# A minibinder against a Pseudomonas DUF2586 family protein

The binder covers a broad surface of a Pseudomonas DUF2586 family protein, where helices, strands and loops present hydrophobic side chains among several arginines and a few acidic residues.

Target sequence: TEIERYFLFIGPAPKNIGKLIPLNTQSDLDVQLGIPDSDLKQQIAAARANGSSRWAAMAAPIAPDGSWQDALSSAQREGVSVEAVVIARPAADATELQAMHTAAVELGNRYGRRVFVMAAAPGLTDAQDWSTYLEAARMLVADIAAPRVLCVPQLHRHNLGVLAGRLASAEVSIADSPMRVASGAVVGLGETPRDKDGVPLDMAVLAELDKARYS

The starting design is a helical minibinder of 93 residues: GRKEEEERYEETLRIIFKILFGGFDIDEEEYQKLADEFVEDFVEKGPSSAKDIYEYLLSFAKENGFINEENEEEFKQLMELFAFQMALKFKLR

Here is the predicted structure of the unmutated complex.
């Protein structure tokens, strides 16, 4: 039985590359991860904002082109027990998503319990309307089986971290979460995403996804 | 085989329930009861399109008192995001 389990956040940040940094609600993220914005810092900040008063995580900064696989291996060598892996750099392609699934399976076998990877997938680029984006999203996940990967398109501001924080919050006891007043609050999703033509994510876009699913 | 696929599907639904509703002030026994009801009902109704999933999530949240005037717009945004992600996730199964 695992005594202490971490949400392990791996991603680019300018400071402490190659180190493992325990974080909590009182940590100074600029001091620990660097003053410049970075994928890692932004997703961790979002997770903390959506976590409980007992929120904690393990951070593993990497170089912009660094290997999340190497960072995960380092955490394993240091004996970090992992509840979930959160990879802040958007996955490049289906092969990378498959590798994340393989890593989750290997961790699960080691721990004797299921482990998930929460992966970022690209959001809209400035060049994409919804139709183009939806096709790219479908192609990213086509023809692979990665059930241990929760793939999170970055359609809202830092929504990978938001989801990770909420999931970590759900793992704490009820006595730790006096959320009645602000029950279920979602912090920091930002504005509704819009495509290059200004069209918002809405029910019409969801219906377009459904049509393309059956074509 | 098929039993393993059903267990993974239900496990995914429990993760979604945790993300959507785990931040509410619900005791452990009530939480597990609601989570079980969510999983059972979702499996029975079987919404698979993004639109149907969104409508299901919204209905469940309203029927169980998770939506109020203070959180309605933000919670709808989260449910739209999840309907999109679930529709894509089913291709990863």
């Amino acid at each position: 039985t695992e005594i202490e389990r971490y949400f392990l956040f791996i991603g680019p940040a300018p400071k402490n590359i190659g180190k493992l940094i325990p974080l909590n609600t009182q940590s100074d993220l600029d001091v620990q991860l660097g003053i410049p914005d970075s994928d890692l810092k932004q997703q961790i900040a979002a997770a903390r904002a959506n976590g409980s008063s007992r929120w904690a995580a393990m951070a593993a900064p990497i170089a912009p082109d660094g290997s999340w696989q190497d960072a995960l291996s380092s955490a394993q060598r240091e004996g970090v027990s992992v509840e979930a892996v959160v990879i802040a750099r958007p996955a490049a392609d289906a092969t990378e998503l498959q590798a994340m699934h393989t890593a989750a399976v290997e961790l699960g076998n080691r721990y004797g319990r299921r482990v998930f990877v929460m992966a970022a997938a690209p959001g809209l680029t400035d060049a994409q309307d919804w139709s183009t984006y939806l096709e790219a999203a479908r192609m990213l996940v086509a023809d692979i089986a990665a059930p241990r990967v929760l793939c999170v398109p970055q359609l809202h501001r830092h929504n990978l971290g938001v989801l990770a924080g909420r999931l970590a919050s759900a793992e704490v006891s009820i006595a730790d979460s006096p959320m009645r007043v602000a029950s279920g609050a979602v912090v920091g999703l930002g504005e509704t995403p819009r495509d290059k033509d200004g069209v918002p994510l809405d029910m019409a876009v969801l219906a377009e996804l459904d049509k393309a699913r059956y074509s | 085989g098929r039993k393993e696929e059903e267990e993974r599907y239900e496990e995914t639904l429990r993760i979604i329930f945790k993300i959507l509703f785990g931040g509410f002030d619900i005791d452990e026994e009530e939480y597990q009861k609601l989570a079980d009801e969510f999983v059972e009902d979702f499996v029975e109704k079987g919404p698979s399109s993004a639109k149907d999933i969104y409508e299901y999530l919204l209905s469940f949240a309203k029927e169980n008192g998770f939506i109020n005037e203070e959180n309605e717009e933000e919670f709808k945004q989260l449910m739209e995001l999840f309907a999109f992600q679930m529709a894509l996730k089913f291709k990863l199964r």

All structures here, and every gain, loss or tie in binding, are computed rather than measured. Each step makes a mutation in the running best, which at first is the starting design.

## Step 1: S49Y

Our read on S49Y is a large loss in predicted affinity. Binder S49 sits in the loop before helix 3, against target D210. With tyrosine, the binder cannot be placed reliably, perhaps because the ring is too bulky here.

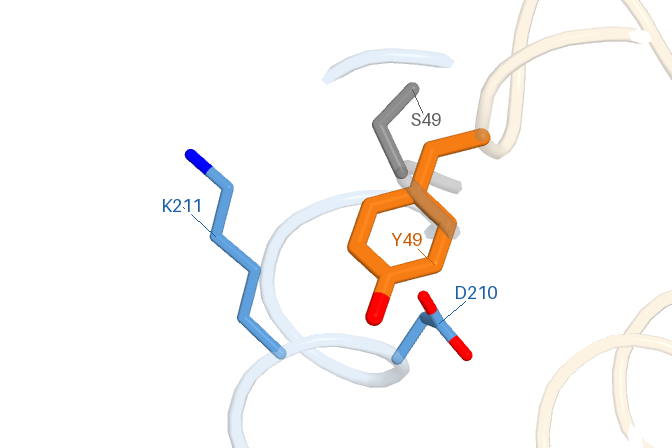
S49Y near target D210 and K211, with the old side chain gray, the new one orange and target residues blue. Throughout, dashed lines are the polar contacts of just the one model drawn; the text follows the consensus of the predictions, so the two can differ.

## Step 2: S49T

S49T makes predicted binding stronger. Threonine keeps the packing against target D210 and adds a hydrogen bond to it, suggesting that a small hydroxyl side chain suits this carboxylate. Binder K18 also gains a hydrogen bond to the backbone of target L167. S49T is carried forward.

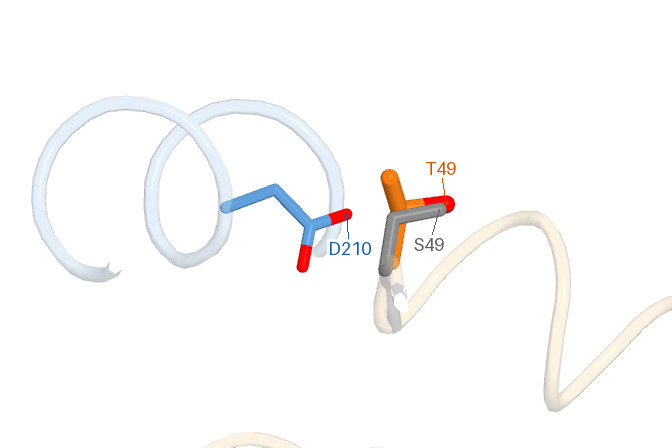
S49T beside target D210.

## Step 3: L78D

If we introduce L78D, we expect much looser binding. Binder L78, on helix 4, rests against target R166, V186 and L189. The aspartate variant has no dependable bound arrangement; burying a charge probably costs more than the nearby arginine can repay.

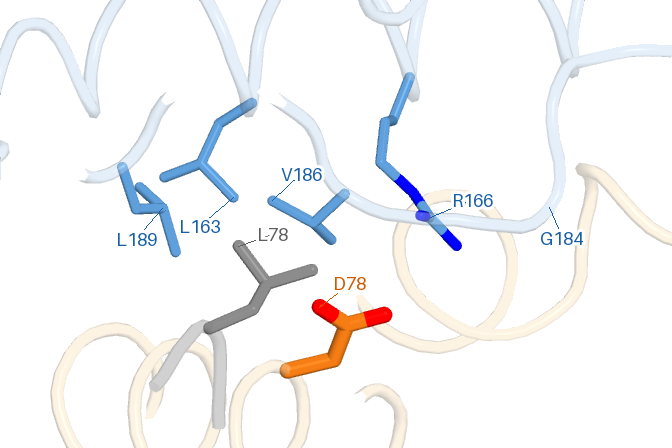
L78D among target L163, R166, V186 and L189.

## Step 4: L78Q

The L78Q variant's predicted binding falls far short of the running best, and its placement is again uncertain. Glutamine is neutral, so charge alone cannot explain both losses. The target patch around V186 and L189 seems to need a hydrophobic partner.

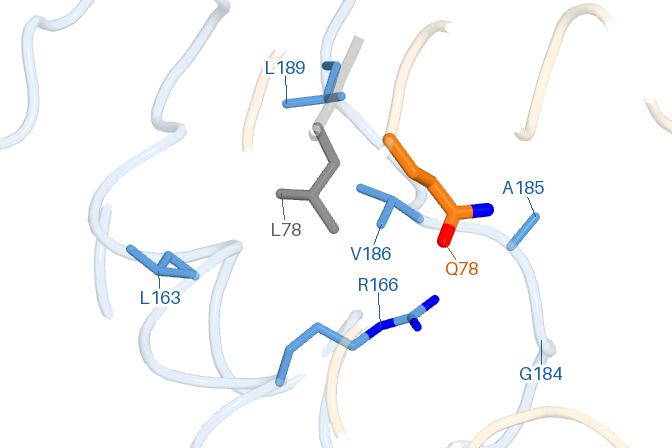
L78Q among target L163, R166, V186 and L189.

## Step 5: E74I

Our read on E74I is a steep drop in predicted affinity. Binder E74, on helix 4, lies against target V186. Isoleucine would seem a natural neighbor for valine, yet no trustworthy complex emerges, and the contacts do not explain why.

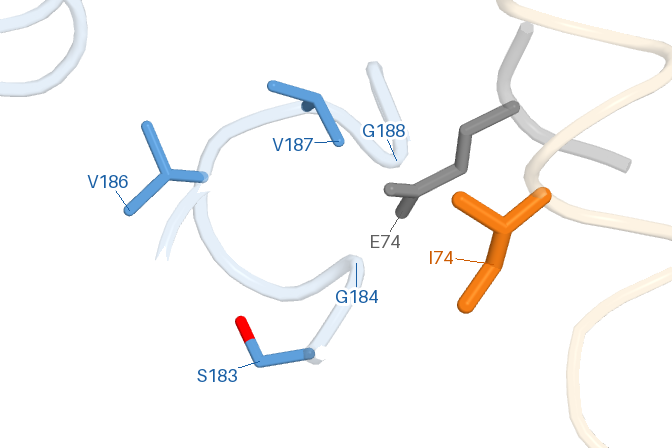
E74I near target S183, G184 and V186.

## Step 6: A50P

A50P makes predicted binding weaker. In helix 3, binder A50 touches target L206, and the backbones of binder A50 and K51 hydrogen-bond to target D210. Proline, which lacks an amide hydrogen, touches target L209 instead, and both bonds vanish. That likely explains the loss, though contacts with target L167 and S183 also go.

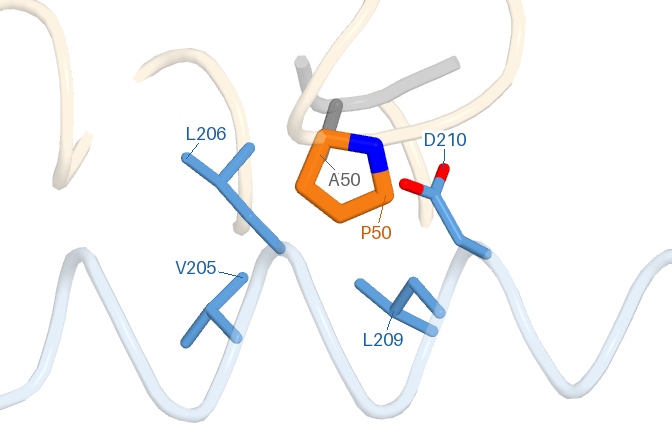
A50P beside target L206, L209 and D210.

## Step 7: N71L

If we introduce N71L, the prediction is far looser binding. Binder N71, in a loop, hydrogen-bonds to the backbone of target S183. A leucine side chain cannot do this, which may be why the variant finds no well-defined position on the target.

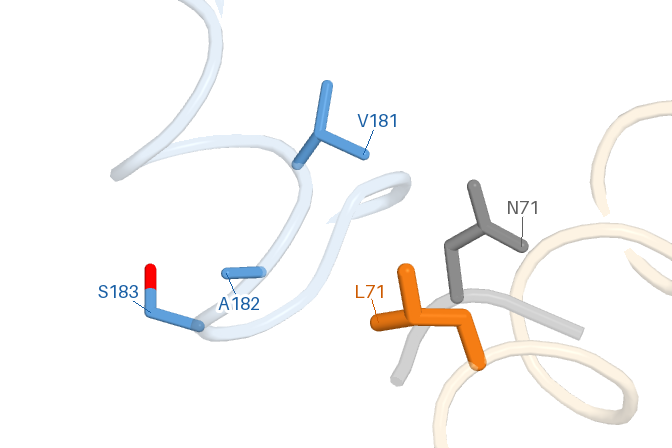
N71L near target V181, A182 and S183.

## Step 8: A87S

The A87S variant's modelled binding parallels the running best. On helix 4, either side chain only grazes target L209 and R213, so the hydroxyl apparently adds little. Binder K18 loses its hydrogen bond to target L167 without evident cost. Alanine stays.

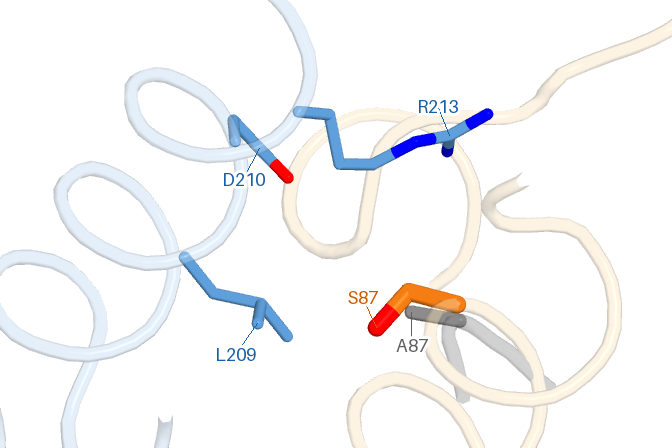
A87S near target L209, D210 and R213.

## Step 9: G23P

Our read on G23P is a gain in predicted affinity. The loop glycine hardly reaches target S169, R180 and G184, whereas proline packs against target R166 and may also stiffen the loop. Binder E11 gains contact with target F116, while binder K18 loses its hydrogen bond to target L167. G23P is kept.

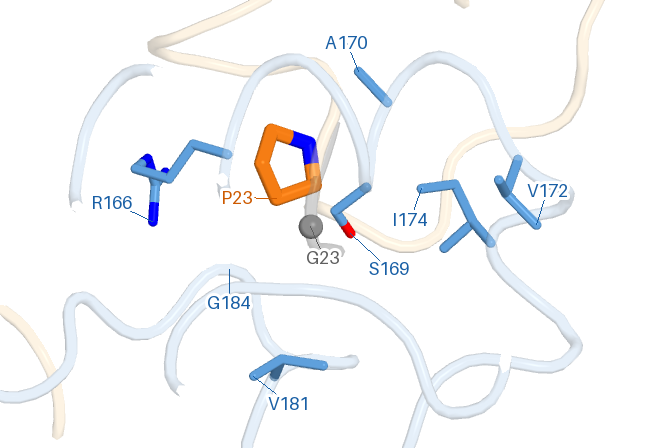
G23P near target R166, S169 and G184.

## Step 10: E28R

E28R makes predicted binding essentially no different. Binder E28, on helix 2, has no lasting target contact, and arginine merely brushes target I174. New contacts elsewhere, from binder E74 and Q85 to target V186 and C151 respectively, bring no clear benefit. The mutation is not kept.

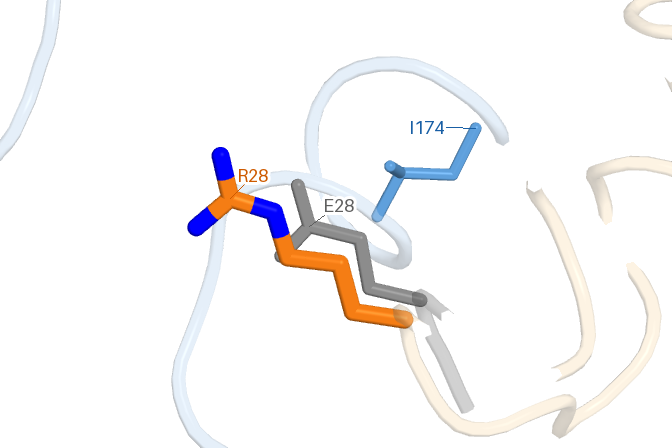
E28R beside target I174.

## Step 11: E80L

If we introduce E80L, we expect tighter binding. Binder E80, on helix 4, only skims target L201 and D202. Leucine settles against both and against target L206, plausibly extending the hydrophobic interface while removing a negative charge near an aspartate. Binder Q77 also gains packing with target T192, and binder K89 a hydrogen bond to the backbone of target P147. E80L joins the running best.

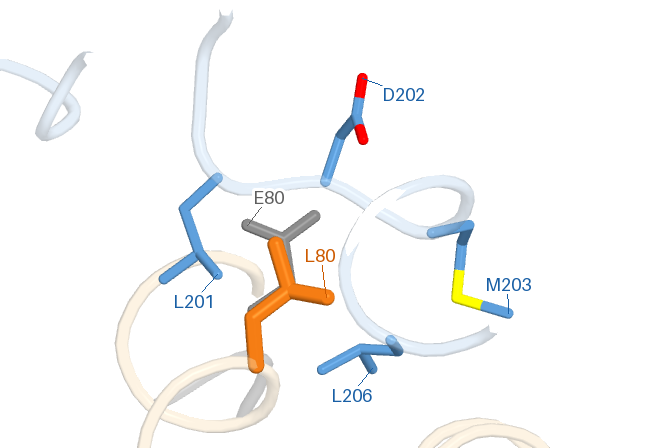
E80L among target L201, D202, M203 and L206.

## Step 12: D25K

The D25K variant's computed binding roughly matches the running best. The loop aspartate is in marginal contact with target R180, while lysine hydrogen-bonds to the backbone of target S169. This looks like an even trade, and aspartate remains.

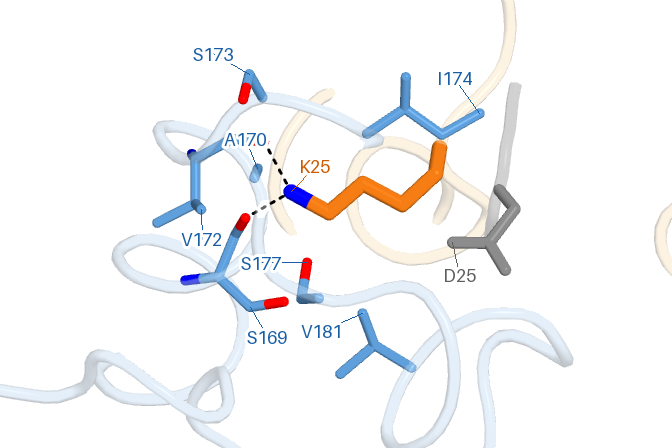
D25K near target S169, A170 and I174.

## Step 13: L80P

Our read on L80P is a loss in predicted affinity. Proline retains contact with target L201 but gives up D202 and L206. Binder Q77, L78 and F84 lose packing with target T192, R166 and L206 respectively, although L78 picks up target L189. These shifts suggest that proline distorts helix 4. Leucine stays.

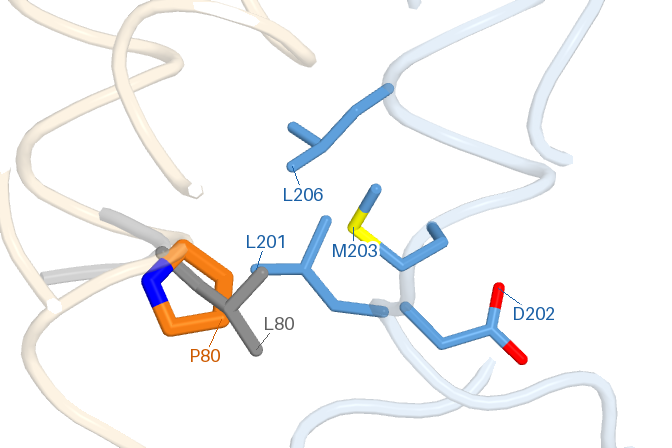
L80P among target L201, D202, M203 and L206.

## Step 14: R8D

R8D makes predicted binding stronger. Binder R8, on helix 1, packs against target P147 but sits near the like charge of target R148. Aspartate keeps that packing and forms salt bridges with target R114 and R148, probably turning repulsion into attraction. Binder E11 loses its own bridge to R114, while binder L92 and R93 gain backbone hydrogen bonds to target R213 and Y214. R8D is carried forward.

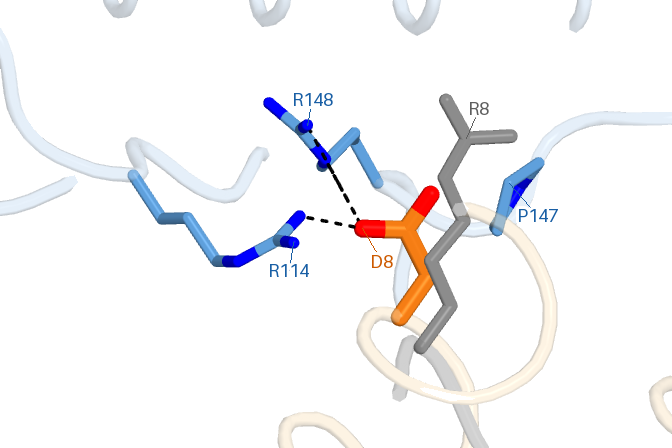
R8D beside target R114, P147 and R148.

## Step 15: E28R

If we introduce E28R into this updated design, we expect binding to hold steady. Glutamate grazes target I174, and arginine only adds equally faint contact with target A175 and D176. The position seems too peripheral for its charge to matter, and glutamate stays.

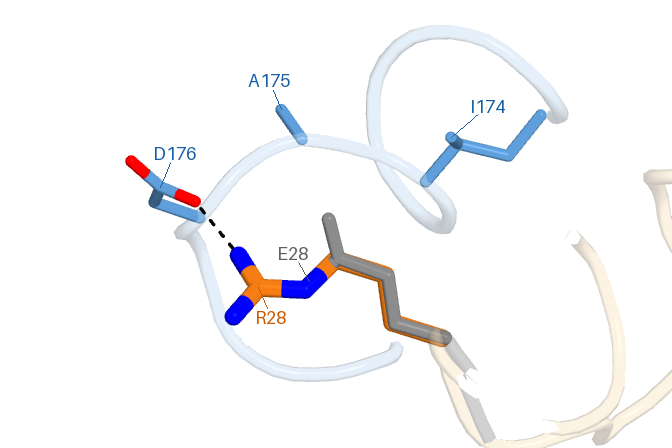
E28R near target I174, A175 and D176.

## The resulting design

The overall best is R8D+G23P+S49T+E80L. It is predicted to bind far better than the start, and its interface is modelled with confidence.

Final sequence: GRKEEEEDYEETLRIIFKILFGPFDIDEEEYQKLADEFVEDFVEKGPSTAKDIYEYLLSFAKENGFINEENEEEFKQLMLLFAFQMALKFKLR

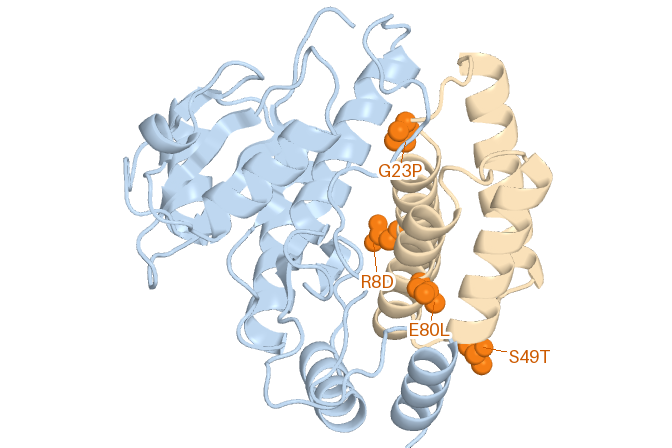
The final complex, with the target pale blue, the binder pale orange and the mutated side chains as orange spheres.

## What this target wants

The predictions favor a hydrophobic center built on binder helix 4. Leucine suits binder positions 78 and 80, and binder F84 lies among target Y133, L134, P153, L155, L206 and L209. Binder I15 and I19 add packing from helix 1, though their role, like that of F84, is inferred from contacts alone.

Around this center, the favored binder residues are an aspartate at 8 facing target R114 and R148, a proline at 23 against target R166, and a threonine at 49 followed by free backbone amides at 50 and 51 for target D210.

The predictions argue against a bulky ring at binder position 49, polar side chains at 78, and proline at helical positions 50 and 80. Added hydrophobicity is not favored everywhere: binder N71 and E74, which meet the target loop around S183 and V186, fare far better as they are than as leucine and isoleucine.